Interviewer: The target is a phage protein from Idiomarina, or possibly one domain of it.

Its sequence: MDLLSAIEDRLGQIQVSGKALFKRIDQAVDASTILDATQVRADGAFVVPIEDGAQSNERTTGRYSQLIRERFGVLIACRSVNDALGSTVNRRLAEMKRAVRSAIAGYEPGEPYESIVFEQGQLFEFRKGGVLWIDEFSVEYIYEGQS

The starting binder, a 94-residue miniprotein: MSKEEKENLKLLKEMVKAFKKIIKEYGLDRDTQAKAAVYVLNQMKDVNVGRLKSIKKALKGKKLRKELSELAEKYKKNPGVRDLFFEVMAKEYS

Predicted structure:
Amino acid sequence: MDLLSAIEDRLGQIQVSGKALFKRIDQAVDASTILDATQVRADGAFVVPIEDGAQSNERTTGRYSQLIRERFGVLIACRSVNDALGSTVNRRLAEMKRAVRSAIAGYEPGEPYESIVFEQGQLFEFRKGGVLWIDEFSVEYIYEGQS
Amino acid sequence: MSKEEKENLKLLKEMVKAFKKIIKEYGLDRDTQAKAAVYVLNQMKDVNVGRLKSIKKALKGKKLRKELSELAEKYKKNPGVRDLFFEVMAKEYS
Repeated sequence: MDLLSAIEDRLGQIQVSGKALFKRIDQAVDASTILDATQVRADGAFVVPIEDGAQSNERTTGRYSQLIRERFGVLIACRSVNDALGSTVNRRLAEMKRAVRSAIAGYEPGEPYESIVFEQGQLFEFRKGGVLWIDEFSVEYIYEGQS
Repeated sequence: MSKEEKENLKLLKEMVKAFKKIIKEYGLDRDTQAKAAVYVLNQMKDVNVGRLKSIKKALKGKKLRKELSELAEKYKKNPGVRDLFFEVMAKEYS
């Protein structure tokens, strides 16, 4: 199973009070694909790739070996409910952030990946019907070429 | 309403008024105003908003970003005001 699919599956397992936290979970090529929608219609989590980075080759002889750091985001779409019940979007978003970080930070998606690291989160956008937030994560693995 | 809550509402009104003055000064359209609100809120939490390229593109000019950062700095010492500002901006722009 590839990395982003593993993360997507993990997010689907998040429950609060016995109910799935997110009604929509998907992958996106980037945040612009999700942003093509005009409004937030449901609480959702979307896995988006960000970038890959490489470190110096760790070996001077033998097989090619390189540490790769892969960065991805979990874009949280939090529906605004202030119109109906006066509940705070800030409180609901804080719960979603905690749940995503608890599920993903330290998770081991399997070979070749190490444990996932939480990097930072930030407010991404106000959108009709809700708020978009992005939590950024990284994971490392060793790429080995043939010699 | 507690004395602390009344003071937070007073500070919130001041912050919203200052934000609207910046928006008017720079003639920001509604989409750019929403991005300015995102910028202020992230700056209040000391998050490096420079990593969101779409916000940098929308908020052109160092003077605009400096004024928004100064607004965030002025009120970031009061978490109650920050939370209220978030709710007002979310209601206005979402």

Where is the site?

Designer: Mostly on the target's strands, with adjoining helices and loops. The structures and binding effects are all computed, not measured, and may be mistaken.

Interviewer: The first mutant combines p.Leu41Arg, p.Arg51Lys and p.Phe86Ala. The binder's Leu41 (helix 2) and Phe86 (helix 4) both touch target Leu123 and Phe126, while its loop residue Arg51 lies near target Arg71. Do these substitutions weaken the interaction?

Designer: Yes, predicted binding is far weaker, and no reliable pose emerges. Adding charge and removing a ring probably spoil a hydrophobic contact, though the effects can't be separated.

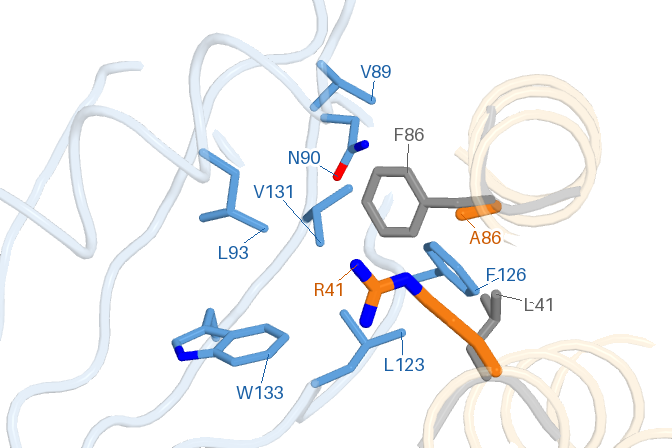
Substitutions p.Phe86Ala and p.Leu41Arg laid onto the parent's pose, with old side chains gray, new ones orange, and target residues, including Leu123 and Phe126, blue. Dashes in these pictures mark polar contacts in a single prediction; some don't hold up in repeat predictions, and the text doesn't count them.

Interviewer: In binder helix 4, Met89 and Tyr93 rest against target Phe126. Does p.Met89Arg with p.Tyr93Ile improve binding, or is it a liability?

Designer: It's a major predicted liability. The binder can't be placed with confidence, but a charged residue and a shorter, branched one may cover that ring poorly.

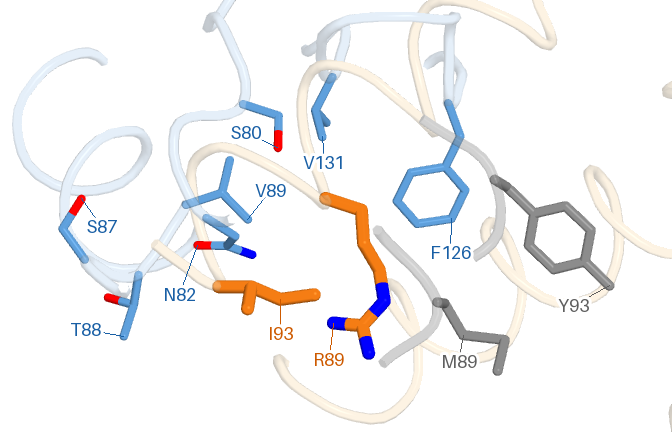
Substitutions p.Tyr93Ile and p.Met89Arg laid onto the parent's pose, near target Val89 and Phe126.

Interviewer: Binder Lys45, in helix 2, sits near target Lys97, and the binder's loop residue Val49 grazes target Gln122. Do p.Lys45Gln and p.Val49Thr do anything to binding at all?

Designer: Yes, they're predicted to strengthen it, so this becomes the parent sequence for further substitutions. Gln45 only brushes target Trp133, and Thr49 target Gln122. Perhaps the lysine brought repulsion without compensating packing, although either substitution could contribute.

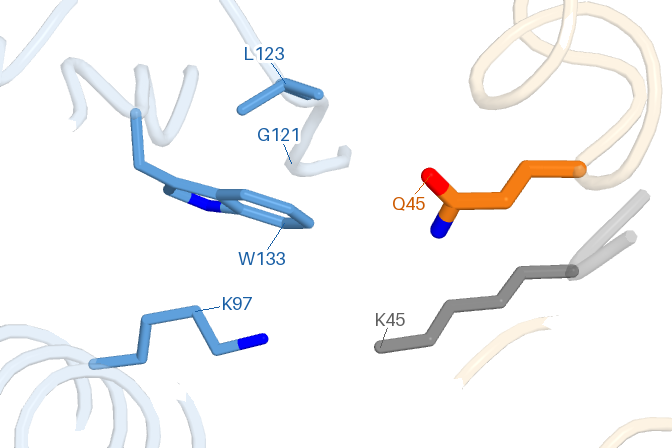
Substitution p.Lys45Gln, with target Lys97 and Trp133.

Interviewer: Then p.Gln45Arg and p.Thr49Val replace those same lightly touching residues. Is this mutant expected to keep, gain or lose binding?

Designer: Likely to keep it, and the parent sequence stays. Val49 grazes target Gln122, while Arg45 lies against target Trp133. Positive charge is thus tolerated here, possibly because arginine's flat end suits an aromatic neighbour.

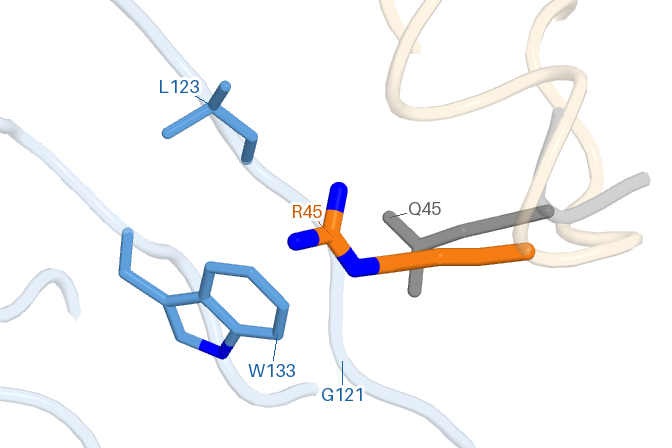
Substitution p.Gln45Arg, with target Leu123 and Trp133.

Interviewer: In the binder's loops, Asn48 skims target Gln120, and the terminal Ser94 hydrogen-bonds to target Ser80 and touches Gly130. Is the mutant with p.Asn48Asp and p.Ser94Ala a poorer binder than the parent sequence?

Designer: No, it's modelled as equivalent, and isn't carried forward. Asp48 skims target Gln120 and Gln122. Ala94 still meets target Gly130, and the lost hydrogen bond seems to matter little here.

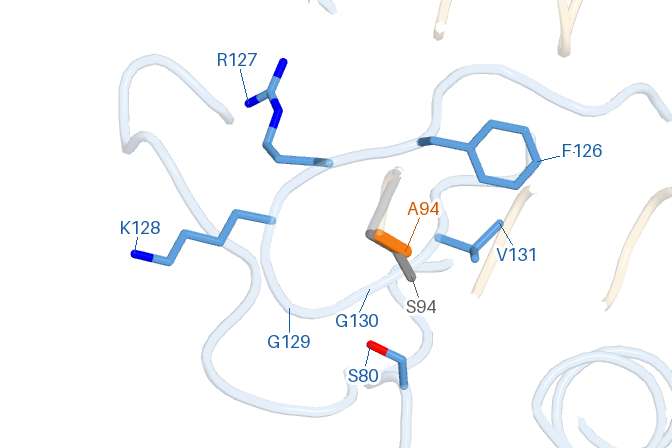
Substitution p.Ser94Ala, with target Ser80 and Gly130.

Interviewer: Binder Leu41 touches target Leu123 and Phe126, binder Asn42 hydrogen-bonds to that leucine's backbone, and binder Lys91, in helix 4, has no steady partner. Do p.Leu41Pro, p.Asn42Gln and p.Lys91Phe weaken the interaction?

Designer: Yes, severely, according to the prediction. There's no trustworthy pose to explain it. Proline may disrupt helix 2, but its effect isn't isolated.

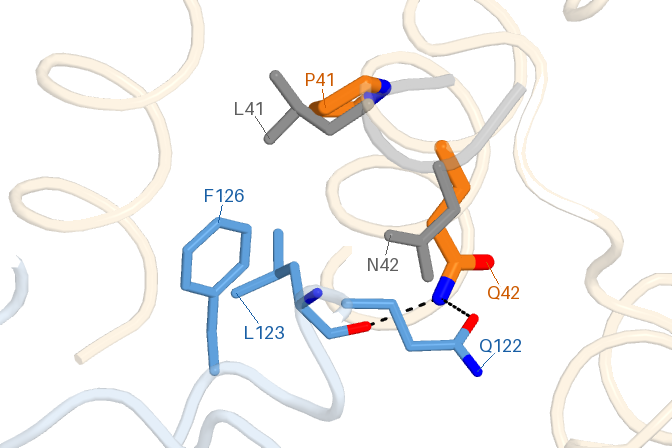
Substitutions p.Asn42Gln and p.Leu41Pro, with target Gln122, Leu123 and Phe126.

Interviewer: Binder Phe86 nestles among target Val89, Asn90, Leu123, Phe126 and Val131, and binder Ala90 and Tyr93 also meet Phe126. Do p.Phe86Gln, p.Ala90Val and p.Tyr93Trp improve binding, or are they a liability?

Designer: A large liability, as computed. Val90 and Trp93 still reach target Phe126, but Gln86 trades the ring's packing for a hydrogen bond to target Asn90. That asparagine gains a bond to binder Asp83 and loses one to binder Glu87. Polar contacts probably can't replace the buried ring.

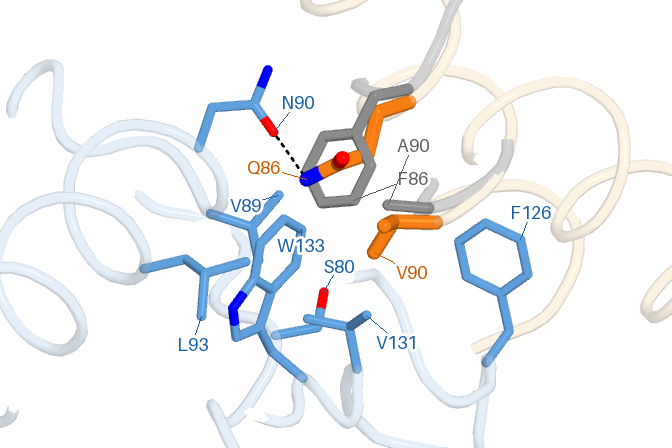
Substitutions p.Phe86Gln and p.Ala90Val, with target Val89, Asn90 and Phe126.

Interviewer: Binder Val38, in helix 2, spans target Leu123, Glu125 and Phe126. Does p.Val38Ala do anything to binding, alongside p.Lys91Gln at the unpartnered lysine and p.Tyr93Gln beside target Phe126?

Designer: Yes, together they greatly weaken predicted binding. Ala38 reaches only target Leu123, Gln91 stays free, and Gln93 still touches target Phe126. Less nonpolar cover for that ring is a plausible cause.

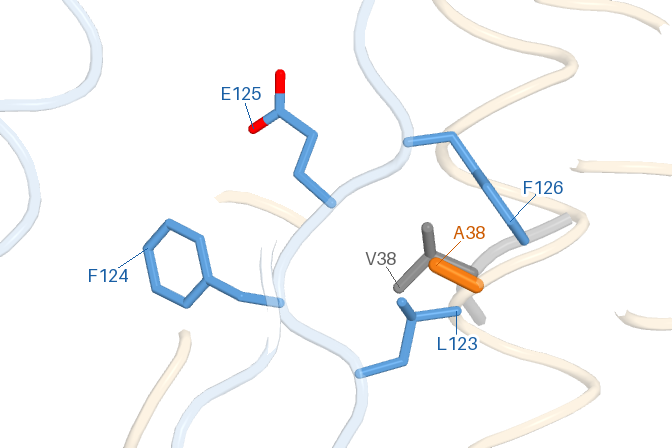
Substitution p.Val38Ala, with target Leu123, Glu125 and Phe126.

Interviewer: Consider p.Leu41Tyr, p.Asn42Gln and p.Ser94Thr. The leucine contacts target Leu123 and Phe126, the asparagine target Leu123, and the serine target Ser80 and Gly130. Should we expect this mutant to keep, gain or lose binding?

Designer: Likely to gain, and it becomes the parent sequence. Tyr41 lies against target Leu123 and Trp133. Gln42 hydrogen-bonds to target Gln122 and the Leu123 backbone, and binder Gln45 now bonds to the target backbone at Gly121 and Leu123. Thr94 keeps serine's contacts, adding target Phe126 and a backbone bond with Gly129. Better hydrogen bonding along the strand may explain it, but no single substitution can claim the credit.

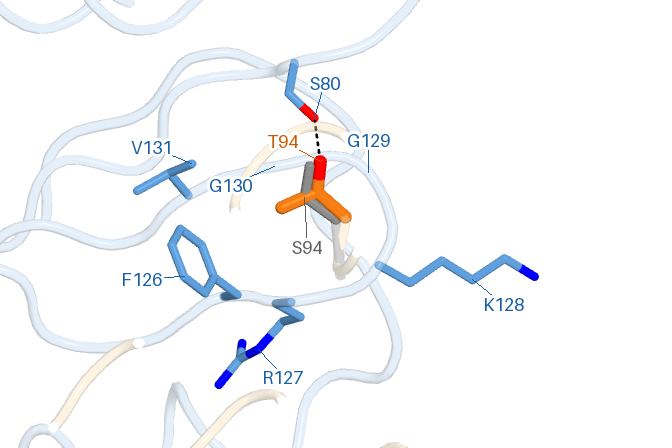
Substitution p.Ser94Thr, with target Ser80, Phe126 and Gly129.

Interviewer: The binder's loop residue Val47 leans on target Gln120 and Gln122, and its Phe86 fills the hydrophobic patch, now including target Leu93. Do p.Val47Asn and p.Phe86Tyr make a poorer binder?

Designer: Yes, a far poorer one is predicted. Asn47 loses target Gln120, Tyr86 loses target Val89, Leu93 and Val131, and hydrogen bonds disappear elsewhere. The added hydroxyl may suit that nonpolar patch badly, though the loop substitution could also matter.

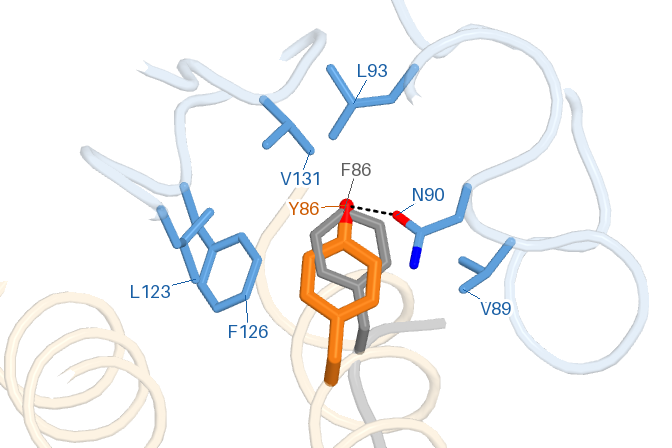
Substitution p.Phe86Tyr, with target Val89, Leu93 and Val131.

Interviewer: Binder Leu52, in a loop, touches target Ile50, Gln122, Phe124 and Ile134. Does p.Leu52Phe, with p.Phe86Trp in the hydrophobic patch, improve binding, or is it a liability?

Designer: It's modelled as a serious liability. Phe52 retains only target Phe124 and Ile134. Trp86 hydrogen-bonds to target Asn90 but loses target Val89 and Leu123. Shape apparently matters more than bulk.

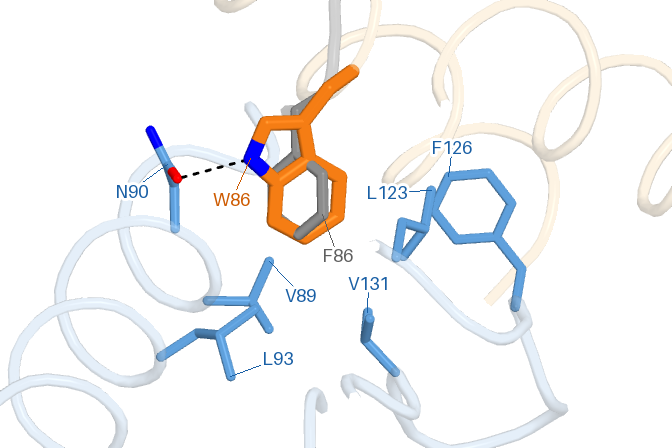
Substitution p.Phe86Trp, with target Val89, Asn90 and Leu123.

Interviewer: With binder Tyr41 against target Leu123 and Trp133, and binder Phe86 in its patch, do p.Tyr41Lys and p.Phe86Tyr affect binding at all?

Designer: Yes, predicted binding falls sharply, leaving no dependable pose. Both substitutions bring polarity to nonpolar surfaces, which may be why.

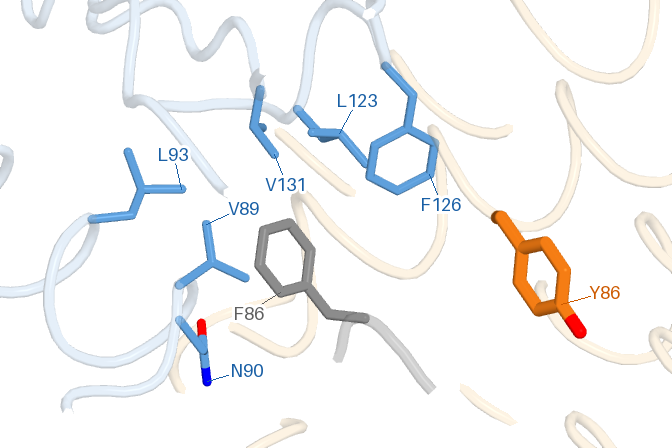
Substitution p.Phe86Tyr laid onto the parent's pose, near target Leu123 and Phe126.

Interviewer: Now p.Tyr41Leu and p.Thr94Ser restore starting residues, alongside p.Tyr93Phe. Tyr41 meets target Leu123 and Trp133, Tyr93 target Phe126, and Thr94 target Ser80, Phe126, Gly129 and Gly130. Is binding expected to hold, rise or fall?

Designer: Likely to fall a long way. Leu41 and Phe93 touch target Phe126, but the pose shifts, Ser94 makes only glancing contacts, and binder Gln45 loses its bonds to the target backbone. Gln42 is still present, so it seems insufficient to hold that network together.

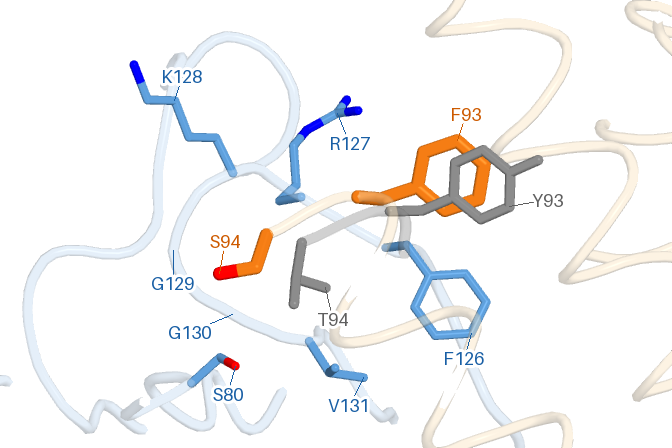
Substitutions p.Thr94Ser and p.Tyr93Phe, with target Ser80, Phe126 and Gly129.

Interviewer: In binder helix 2, Ala34 grazes target Phe126 and Gln45 bonds to the target strand. In helix 4, Glu87 hydrogen-bonds to target Thr88 and Asn90. Do p.Ala34Arg, p.Gln45Ser and p.Glu87Pro weaken the interaction?

Designer: Yes, the computed interaction is much weaker. The binder shifts, with Arg34 against target Phe126, Pro87 against target Gly86, and Ser45 lacking a steady partner. Serine is probably too short, and proline can't make glutamate's bonds and may distort the helix.

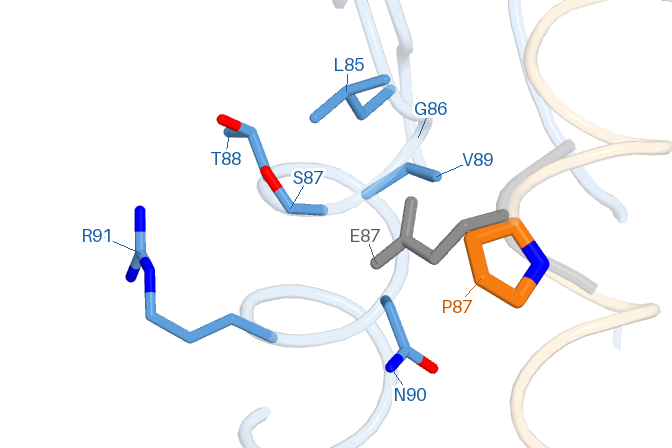
Substitution p.Glu87Pro, with target Gly86, Thr88 and Asn90.

Interviewer: Binder Ala37, in helix 2, and Tyr93 both contact target Phe126, while binder Val47 meets target Gln120 and Gln122. Is the mutant with p.Ala37Phe, p.Val47Leu and p.Tyr93Leu a poorer binder?

Designer: Yes, much poorer by prediction. All three positions keep their partners, and Phe37 adds target Leu123, so their own contacts don't explain it. Crowding is possible, since binder Val38 loses target Glu125 and Phe126.

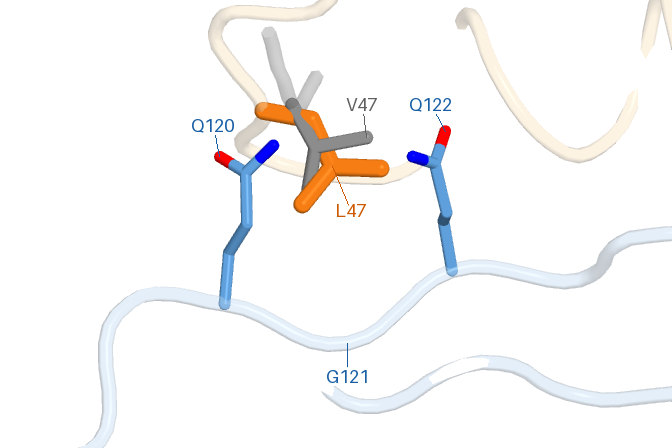
Substitution p.Val47Leu, with target Gln120, Gly121 and Gln122.

Interviewer: Which design comes out best overall?

Designer: The one carrying p.Leu41Tyr, p.Asn42Gln, p.Lys45Gln, p.Val49Thr and p.Ser94Thr. It's predicted to bind far better than the start, with a confidently modelled interface.

Its sequence: MSKEEKENLKLLKEMVKAFKKIIKEYGLDRDTQAKAAVYVYQQMQDVNTGRLKSIKKALKGKKLRKELSELAEKYKKNPGVRDLFFEVMAKEYT

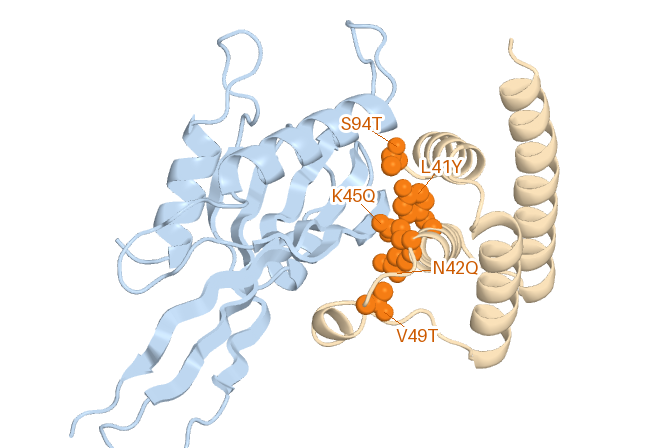
The final complex, with the target pale blue, the binder pale orange, and side chains that differ from the start as orange spheres.

Interviewer: So what does this target want from a binder?

Designer: The predictions favor close-fitting, largely nonpolar cover over target Leu123 and Phe126. On the binder, that means phenylalanine at 86, alanines at 37 and 90, and Val38, Met89 and Tyr93, with Tyr41 reaching target Trp133. Around this core they favor hydrogen bonding from binder Gln42, Gln45, Glu87 and Thr94, and loop packing from binder Val47 and Leu52.

They disfavor mutants that replace binder Phe86, put positive charge at 41 or 89, introduce proline into the contacting helices, or resize snug side chains. Because the substitutions come in groups, these position-by-position preferences remain inferences.